# Editing a minibinder against rubrerythrin

The target is rubrerythrin from Haloarculaceae: MEQSQTYRCDGCGSEYRVLGEPRPKIVCRDCEREATLSGTAAAQRAYHIGYTRYREARRQLSDALATVEDGEMALARGGFDSAAADFEESVEEFTTTVREADDDSLTELAERARKKATCLWQAAEWLSGMTYASEQGESTQASQYRHDAENRLQAATEYGTVSSPEELLQTAETEVQSDT

The starting minibinder is: MEYTRADYLEARRIYRRAKAENPDPSPELFALRRRVVNIAFELDFGPGAASMRYPGDYDLSFSELREVLNSNA

In silico complex, binder last:
Amino acid sequence: MEQSQTYRCDGCGSEYRVLGEPRPKIVCRDCEREATLSGTAAAQRAYHIGYTRYREARRQLSDALATVEDGEMALARGGFDSAAADFEESVEEFTTTVREADDDSLTELAERARKKATCLWQAAEWLSGMTYASEQGESTQASQYRHDAENRLQAATEYGTVSSPEELLQTAETEVQSDT
Amino acid sequence: MEYTRADYLEARRIYRRAKAENPDPSPELFALRRRVVNIAFELDFGPGAASMRYPGDYDLSFSELREVLNSNA
């Protein structure tokens, strides 16, 4: 059973329905510029990318916390900075999901994921600052950064577990896109 | 105090310029980054959110923080 995808040309604004697998872009039939995936397929693709970045960022944040516990502040700071960057990217992708989604269920899930990722992004930023302050012997500033990070982690718990793309996508659409 | 997206973009521009001029970590760079981070948070969660104390456990060890993070996916 073939799925159709909607695209909008970046150049001329023409809209197309094209049979086949969702792709980020296709060649516009009218002006030969690029046409970008839009609507439900765009939202689902963005959610997948956002979730992948979110999971990677969580691993980096967890590893950096263990590194701090081992006393390696400079190494931990690199990990917190990497986690913060990946969380920020996930927030951008979940924002795209909210913009392109055509149903309230996906919109609500992506909004919650975006807010949770924002909290974790900010926690990673504060923990990075804490490692710097610790290395400079600025214990009051380090304590303030740590408290701010704890507050962001507690705020994140308000948003529950971020659902995986498999829980959101129909099996046929997911299976057809053979992971390459 | 309510922030706008323009406030966020201005704070970010100031931080990025300061970082480009003096990329080494410093108290001044962290203060500028703290402002960017707080504005971004309040844009998403509403006025005053950056200063709100959320319910939960505080004064946790780093091992306990890691457990909280890992158990709340």
């Amino acid at each position: 059973m073939e799925q159709s995808q909607t695209y909008r040309c970046d150049g001329c604004g023409s809209e197309y329905r094209v049979l086949g697998e969702p792709r980020p872009k296709i060649v516009c039939r009218d002006c030969e510029r690029e046409a970008t995936l839009s609507g439900t397929a765009a939202a689902q693709r963005a959610y997948h990318i956002g979730y992948t970045r979110y999971r990677e960022a969580r691993r980096q944040l967890s590893d950096a916390l263990a590194t701090v516990e081992d006393g390696e502040m400079a190494l931990a700071r690199g990990g917190f900075d990497s986690a913060a960057a990946d969380f920020e990217e996930s927030v951008e992708e979940f924002t795209t999901t909210v913009r392109e989604a055509d149903d309230d269920s996906l919109t609500e899930l992506a909004e919650r994921a975006r807010k949770k990722a924002t909290c974790l992004w900010q926690a990673a930023e504060w923990l990075s600052g804490m490692t710097y302050a610790s290395e400079q012997g600025e214990s009051t500033q380090a304590s303030q950064y740590r408290h701010d990070a704890e507050n962001r982690l507690q705020a994140a718990t308000e948003y529950g577990t971020v659902s995986s793309p498999e829980e959101l996508l129909q099996t046929a659409e997911t299976e057809v896109q053979s992971d390459t | 105090m309510e922030y706008t997206r323009a406030d966020y973009l201005e704070a970010r521009r100031i931080y990025r310029r300061a970082k480009a001029e003096n990329p080494d970590p410093s108290p001044e760079l962290f203060a500028l980054r703290r402002r960017v981070v707080n504005i971004a948070f309040e844009l998403d969660f509403g006025p005053g959110a950056a200063s709100m104390r959320y319910p939960g456990d505080y004064d946790l060890s780093f091992s306990e923080l890691r457990e909280v993070l890992n158990s709340n996916a």

Every structure and outcome here is computed rather than measured, with each effect judged by comparing predicted interfaces.

## Round 1

The starting design, our first parent, receives leucine 69 to phenylalanine and alanine 73 to methionine. Leu69 rests against target Arg58, Leu61, Ser62 and Leu120, while the Ala73 backbone hydrogen-bonds to target Tyr54.

Prediction places the pair about level with the parent, which stays. Both new residues keep the same partners, so the added bulk appears to buy nothing.

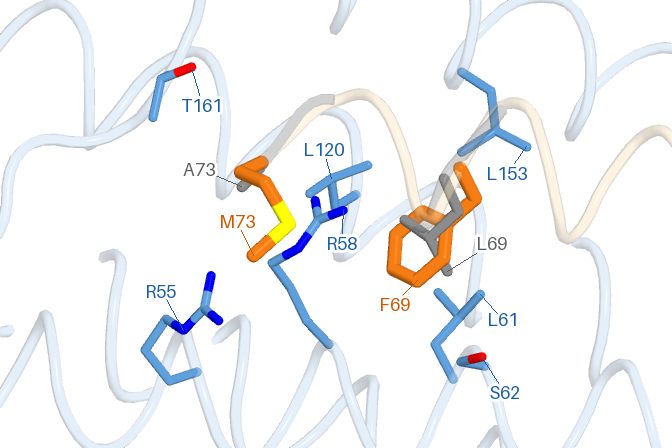
Leucine 69 to phenylalanine and alanine 73 to methionine (old side chains gray, new orange) near target Arg58, Leu61, Ser62 and Leu120 (blue). Throughout, dashed lines are the polar contacts of just the one model drawn; only those that persist from model to model count as bonds in the text.

## Round 2

Helix 2 receives aspartate 44 to threonine and phenylalanine 45 to aspartate. Asp44 salt-bridges to target Arg114 and hydrogen-bonds to Thr118; Phe45 lies against target Lys115, Thr118, Cys119 and Tyr159.

This variant is predicted to bind far less tightly than the parent and is dropped. Both replacements only graze the target. Losing a charge pair and aromatic packing probably explains the fall, though their shares cannot be separated.

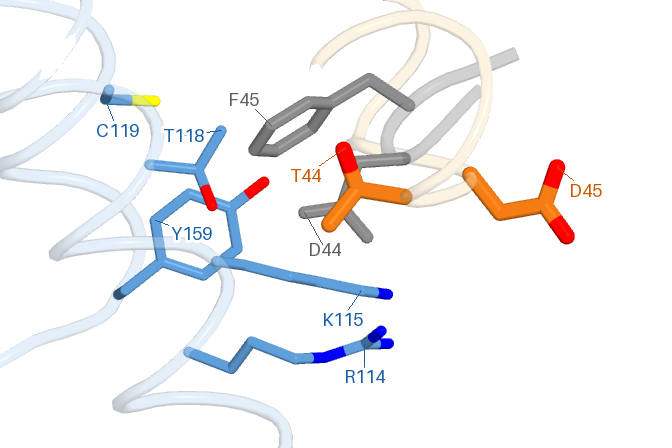
Aspartate 44 to threonine and phenylalanine 45 to aspartate, with target Arg114, Lys115, Thr118 and Tyr159.

## Round 3

The edit is arginine 53 to glutamate, in the loop between helices 2 and 3. Arg53 only brushes target Asn151.

The predicted outcome is a gain of affinity, and this becomes the parent. Glu53 hydrogen-bonds to target His147, although binder Tyr54 loses its backbone bond to target Asn151. Offering the histidine an acceptor may be what helps.

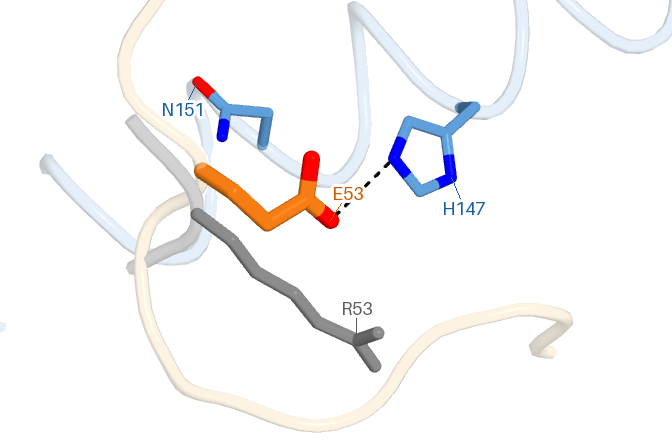
Arginine 53 to glutamate, with target His147 and Asn151.

## Round 4

Further along the loop comes aspartate 59 to glycine. Asp59 bonds through its backbone to target Glu150, bringing two negative charges close.

Should glycine be adopted, the target is expected to be held about equally tightly, so the parent stays. The backbone bond survives and the repulsion goes; glycine's flexibility may offset that relief.

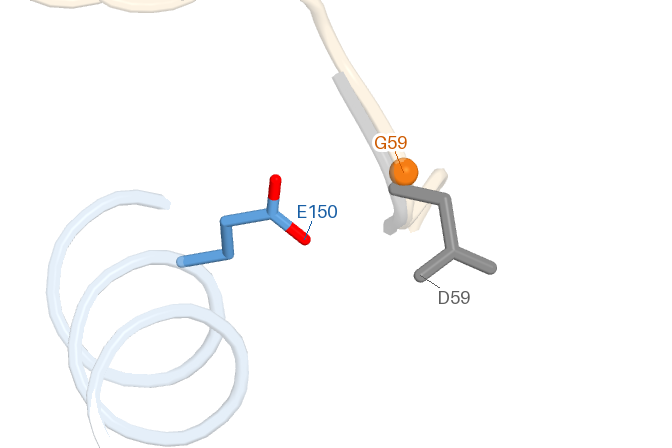
Aspartate 59 to glycine, with target Glu150.

## Round 5

Helix 2 receives arginine 33 to phenylalanine. Arg33 forms salt bridges with target Glu88 and Glu125.

For this variant, predicted affinity falls, and Arg33 is kept. The ring meets target Trp121, Gln122, Glu125 and Trp126, but both bridges vanish, as do links from binder Tyr8 and Arg12 to target glutamates. This acidic patch seems to value positive charge over extra packing.

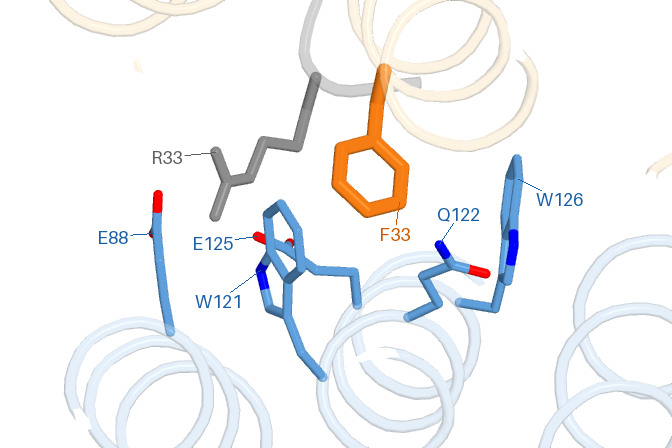
Arginine 33 to phenylalanine, with target Glu88, Trp121, Glu125 and Trp126.

## Round 6

The loop receives glutamate 53 to arginine and leucine 60 to aspartate. Glu53 bonds to target His147, and the Leu60 backbone to target Arg146 and Glu150.

Modelling puts the pair far below the parent, and neither is kept. Arg53 loses the histidine bond, and Asp60 retains only the bond to target Arg146. The first edit undoes round 3; the second plausibly adds harm by placing an acid near target Glu150.

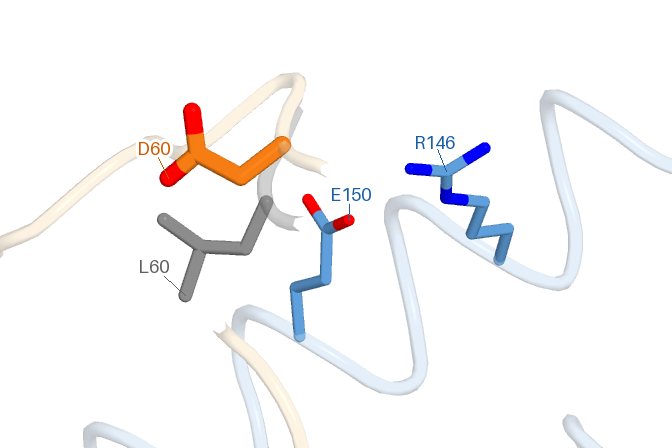
Leucine 60 to aspartate, with target Arg146 and Glu150.

## Round 7

This round combines tyrosine 54 to phenylalanine with leucine 69 to valine. In the loop, binder Tyr54 touches target Ala155; in helix 3, Leu69 contacts target Arg58, Leu61, Ser62 and Leu120.

The variant is computed to bind more tightly and becomes the parent. Phe54 adds packing against target Arg152 and a backbone bond to Asn151. Val69 trades target Arg58 and Leu120 for Leu65 and Leu153. A compact side chain may suit this leucine-lined patch, but either edit could carry the gain.

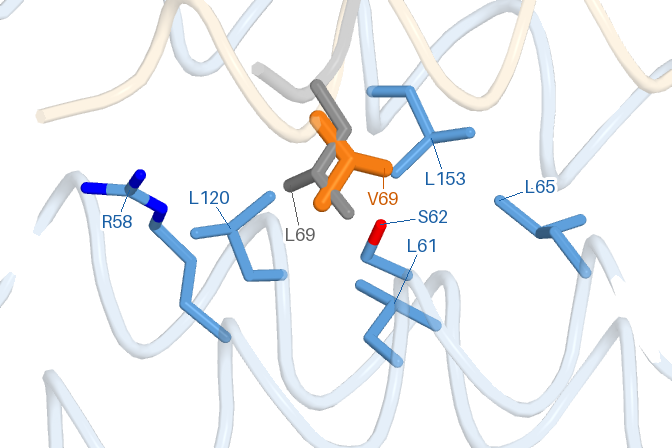
Leucine 69 to valine, with target Leu61, Leu65, Leu120 and Leu153.

## Round 8

Next is phenylalanine 30 to asparagine, in helix 2. Phe30 lies over target Ser128, Gly129 and Tyr132.

The prediction is a large loss of affinity, so Phe30 stays. Asn30 hardly reaches target Tyr132 and Tyr145. Glycine leaves a hollow on a helix, which a ring can probably fill far better than a short amide.

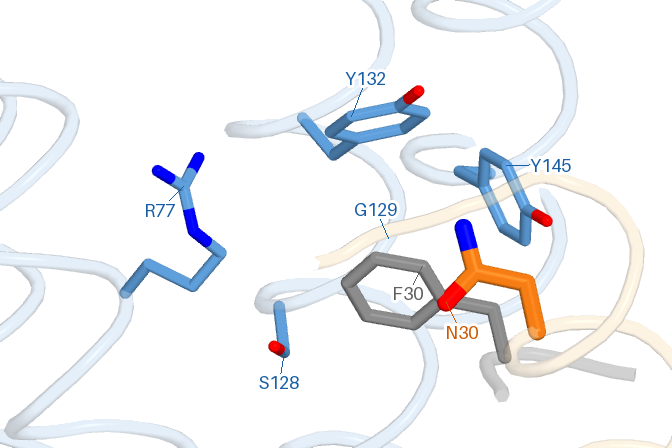
Phenylalanine 30 to asparagine, with target Ser128, Gly129, Tyr132 and Tyr145.

## Round 9

Helix 3 receives leucine 65 to methionine. Binder Leu65 nestles against the target's own Leu65, Glu150 and Leu153.

Should methionine be adopted, the target is predicted to be held more weakly, so leucine remains. Met65 keeps those partners and adds target Arg146, while binder Phe62 loses touch with target Leu65. The longer, more flexible chain may disturb neighbouring packing.

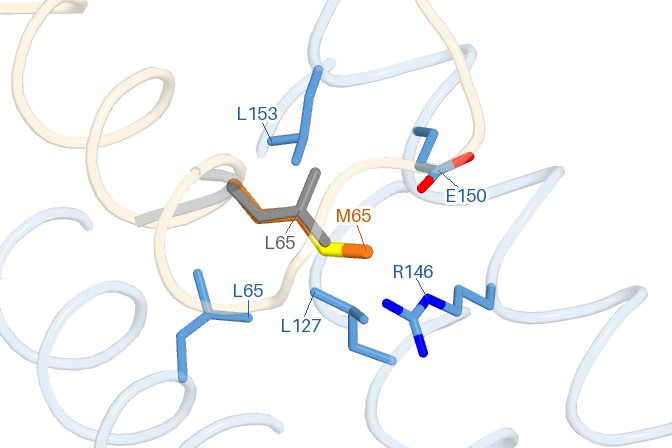
Leucine 65 to methionine, with target Leu65, Arg146, Glu150 and Leu153.

## Round 10

The edit is methionine 52 to aspartate, in the loop. The Met52 backbone hydrogen-bonds to target Arg152.

Modelled affinity falls steeply, and the parent stays. The Asp52 backbone bonds to target Asn151 instead, while binder Ala49 and Asp44 lose their links to target Arg152 and Lys115, respectively. This suggests a shifted loop, though the contacts do not fully explain so large a loss.

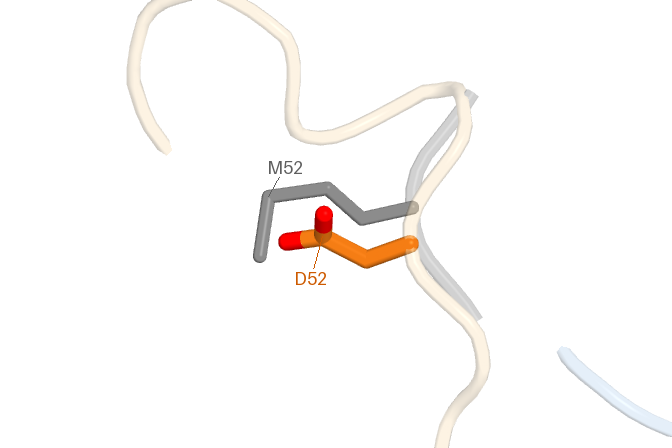
Methionine 52 to aspartate, with no target residue near enough to draw.

## Round 11

Glutamate 53 to arginine now comes alone. In this parent, Glu53 bonds to target His147 but also sits near the target's negative Asp148.

Prediction places the variant roughly level with the parent, which keeps Glu53. Arg53 merely skims target Asn151 and Arg152. Losing a bond and a repulsion together may cancel out, so the advantage in round 3 seems to depend on context.

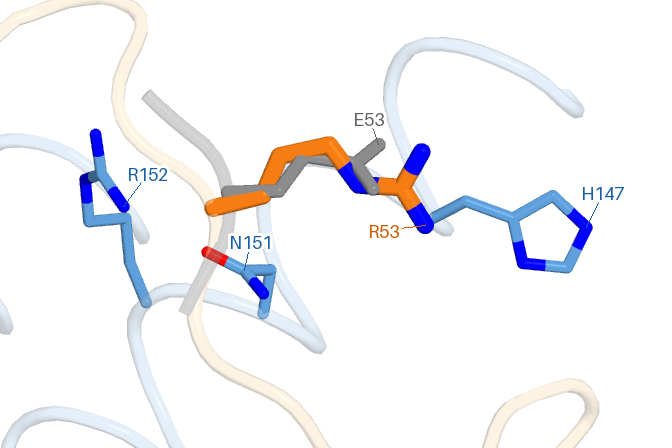
Glutamate 53 to arginine, with target His147, Asn151 and Arg152.

## Round 12

The edits are arginine 33 to phenylalanine and arginine 66 to aspartate. Arg33 now bridges to target Asp81 and Glu125 and bonds to Ser128. Arg66, in helix 3, bonds to target Ser62 and lies along target Leu65 and Ala66.

This variant is expected to bind less tightly and is set aside. Phe33 again exchanges salt bridges for packing, while Asp66 loses target Ala66 and the bond to the Ser62 backbone. Round 5 suggests Phe33 could account for the loss, leaving Asp66's effect uncertain.

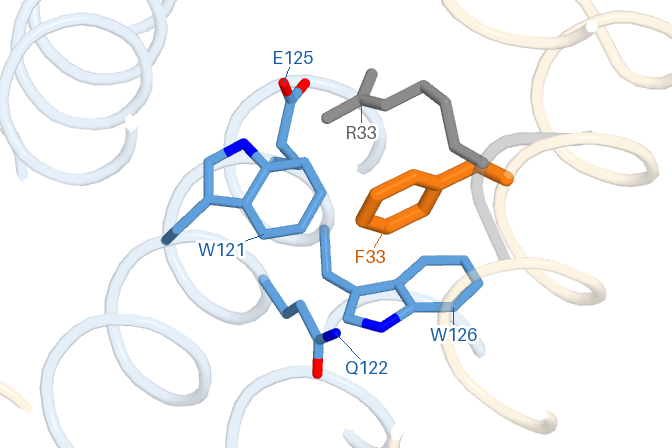
Arginine 33 to phenylalanine, with the old binder laid onto the new pose beside target Trp121, Gln122, Glu125 and Trp126.

## Round 13

Helix 3 receives valine 69 to tryptophan. Val69 sits among target Leu61, Ser62, Leu65 and Leu153.

The computed outcome is a large loss of affinity, and valine stays. Trp69 additionally reaches target Arg58 and Leu120, but binder Asp44 loses a salt bridge, and Ala49 and Met52 release target Arg152. Since phenylalanine appeared tolerated earlier, tryptophan may exceed the available room and displace the binder.

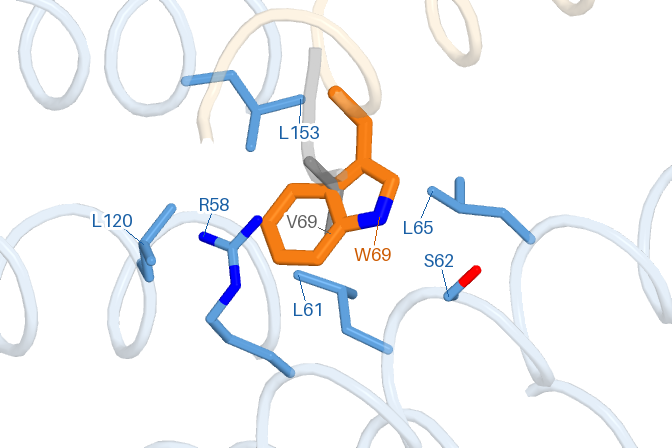
Valine 69 to tryptophan, with target Arg58, Leu61, Leu120 and Leu153.

## Round 14

The tail receives asparagine 72 to leucine. The Asn72 side chain hydrogen-bonds to target Lys116 and the Thr157 backbone, and its own backbone to target Tyr54 and Arg58.

With leucine adopted, the predicted hold on the target would be weaker, so Asn72 remains. Leu72 still touches target Lys116, Ala156 and Thr157 but bonds only to Arg58. The likely cost is the amide's hydrogen bonding, which a hydrocarbon cannot supply.

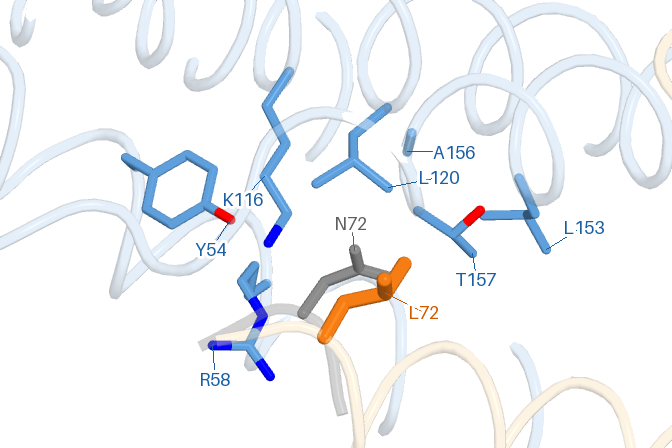
Asparagine 72 to leucine, with target Tyr54, Arg58, Lys116 and Thr157.

## Round 15

Next is valine 37 to isoleucine, in helix 2. Val37 presses against target Trp121, Gln122 and Glu125.

Predicted affinity falls relative to the parent, which is retained. Ile37 adds target Trp126 and a backbone bond to Gln122, yet binder Arg33, Val36 and Asn38 all give up contacts. One extra carbon may be enough to crowd this helix face.

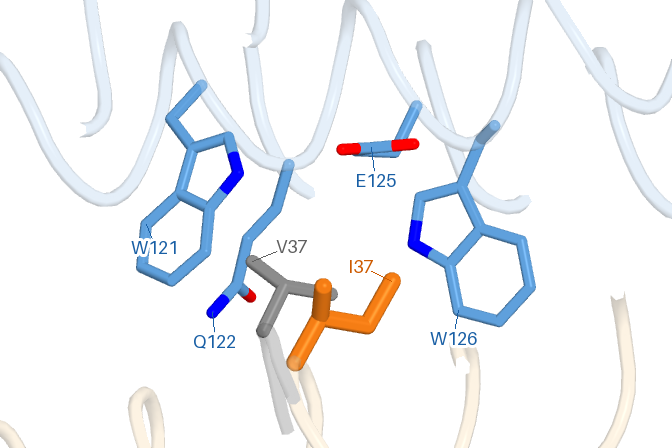
Valine 37 to isoleucine, with target Trp121, Gln122, Glu125 and Trp126.

## Round 16

The same helix receives arginine 34 to phenylalanine. Arg34 leans on target Trp126 and hydrogen-bonds to Tyr145.

Modelling places this variant above the parent, and it takes over. Phe34 packs against target Glu125, Trp126 and Tyr145. A ring probably suits these aromatic neighbours, and unlike Arg33, this arginine has no salt bridge to lose in the parent.

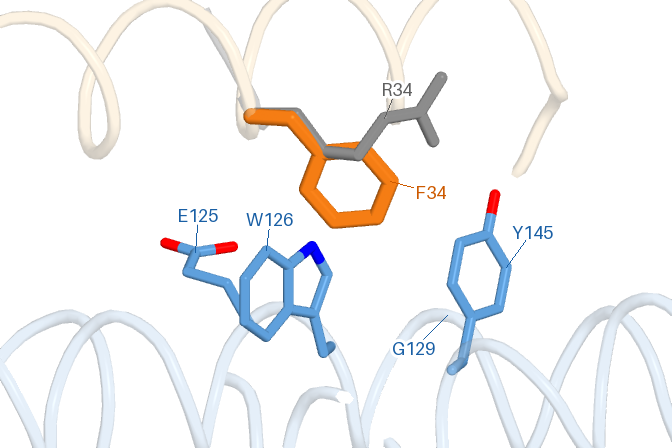
Arginine 34 to phenylalanine, with target Glu125, Trp126 and Tyr145.

## Round 17

The edit is serine 61 to lysine, just before helix 3. Ser61 makes only glancing contact with target Arg146.

The variant is predicted to bind about as tightly as the parent, which stays. Lys61 is similarly peripheral, so its charge probably has little to act on.

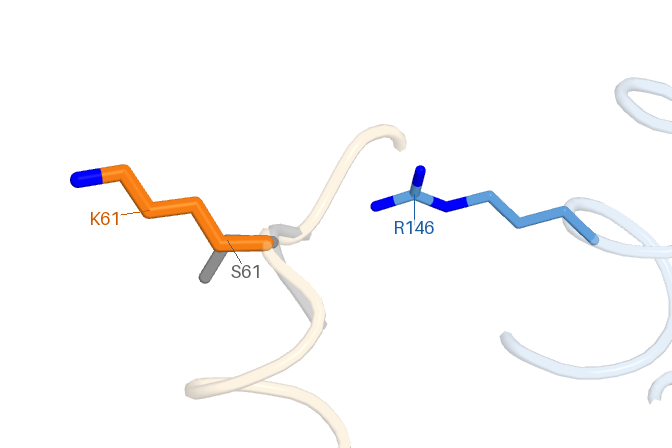
Serine 61 to lysine, with target Arg146.

## Round 18

Helix 3 receives phenylalanine 62 to glutamine and valine 68 to histidine. Phe62 contacts target Val68, Met130 and Arg146; binder Val68 contacts target Leu153 and Gln154.

The predicted outcome is a loss of affinity, and neither edit is kept. Gln62 touches target Val68 and Glu69 but leaves Met130 and Arg146, while His68 retains only target Gln154. Both shed hydrophobic packing, so either may be responsible.

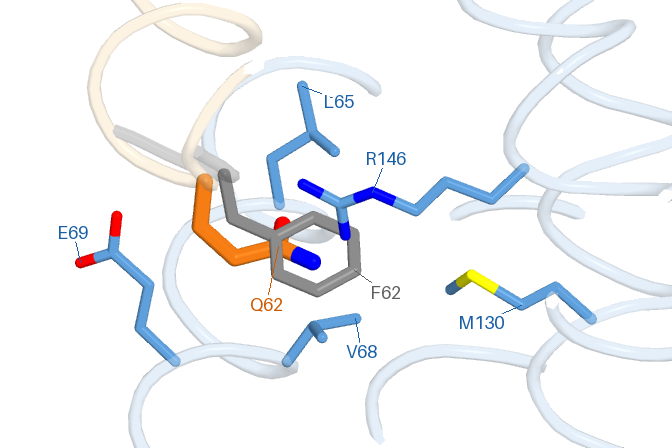
Phenylalanine 62 to glutamine, with target Val68, Glu69, Met130 and Arg146.

## What this target wants

The best design, from round 16, is predicted to bind far better than the start, with a confidently modelled interface. It carries arginine 34 to phenylalanine, arginine 53 to glutamate, tyrosine 54 to phenylalanine and leucine 69 to valine.

Its sequence is: MEYTRADYLEARRIYRRAKAENPDPSPELFALRFRVVNIAFELDFGPGAASMEFPGDYDLSFSELREVVNSNA

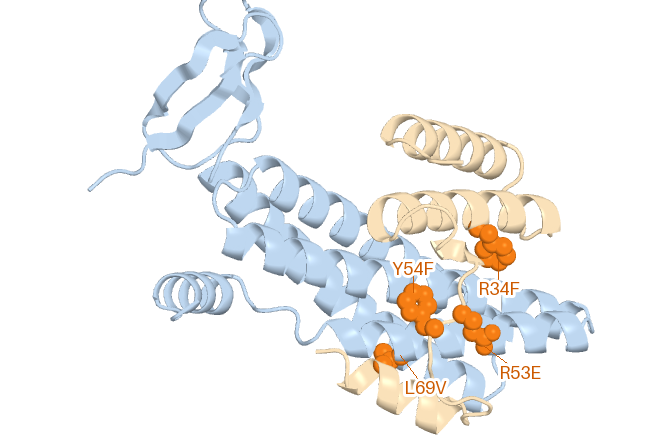
The final complex, with the target pale blue, the binder pale orange and side chains that differ from the start as orange spheres.

On binder helix 2, the predictions favor aromatic rings at 30 and 34, facing target Gly129, Tyr132, Trp126 and Tyr145, with arginine at 33 for the acidic patch and compact valine at 37. Binder Asp44 and Phe45, tested only together, are favored beside target Arg114 and Lys115.

In the binder loop, which bonds mostly through its backbone, they favor keeping Met52 and probably Leu60, while Glu53 helps only in some settings. Helix 3 does best with hydrophobic residues: Leu65, Phe62 and Val68 as a pair, and Val69 together with the loop's Phe54. The tail prefers hydrogen-bonding Asn72.

The predictions argue against replacing packed rings with small polar groups, putting aspartate at binder position 52 or probably 60, and overfilling 37, 65 or 69. A side chain that touches more of the target can still cost contacts elsewhere.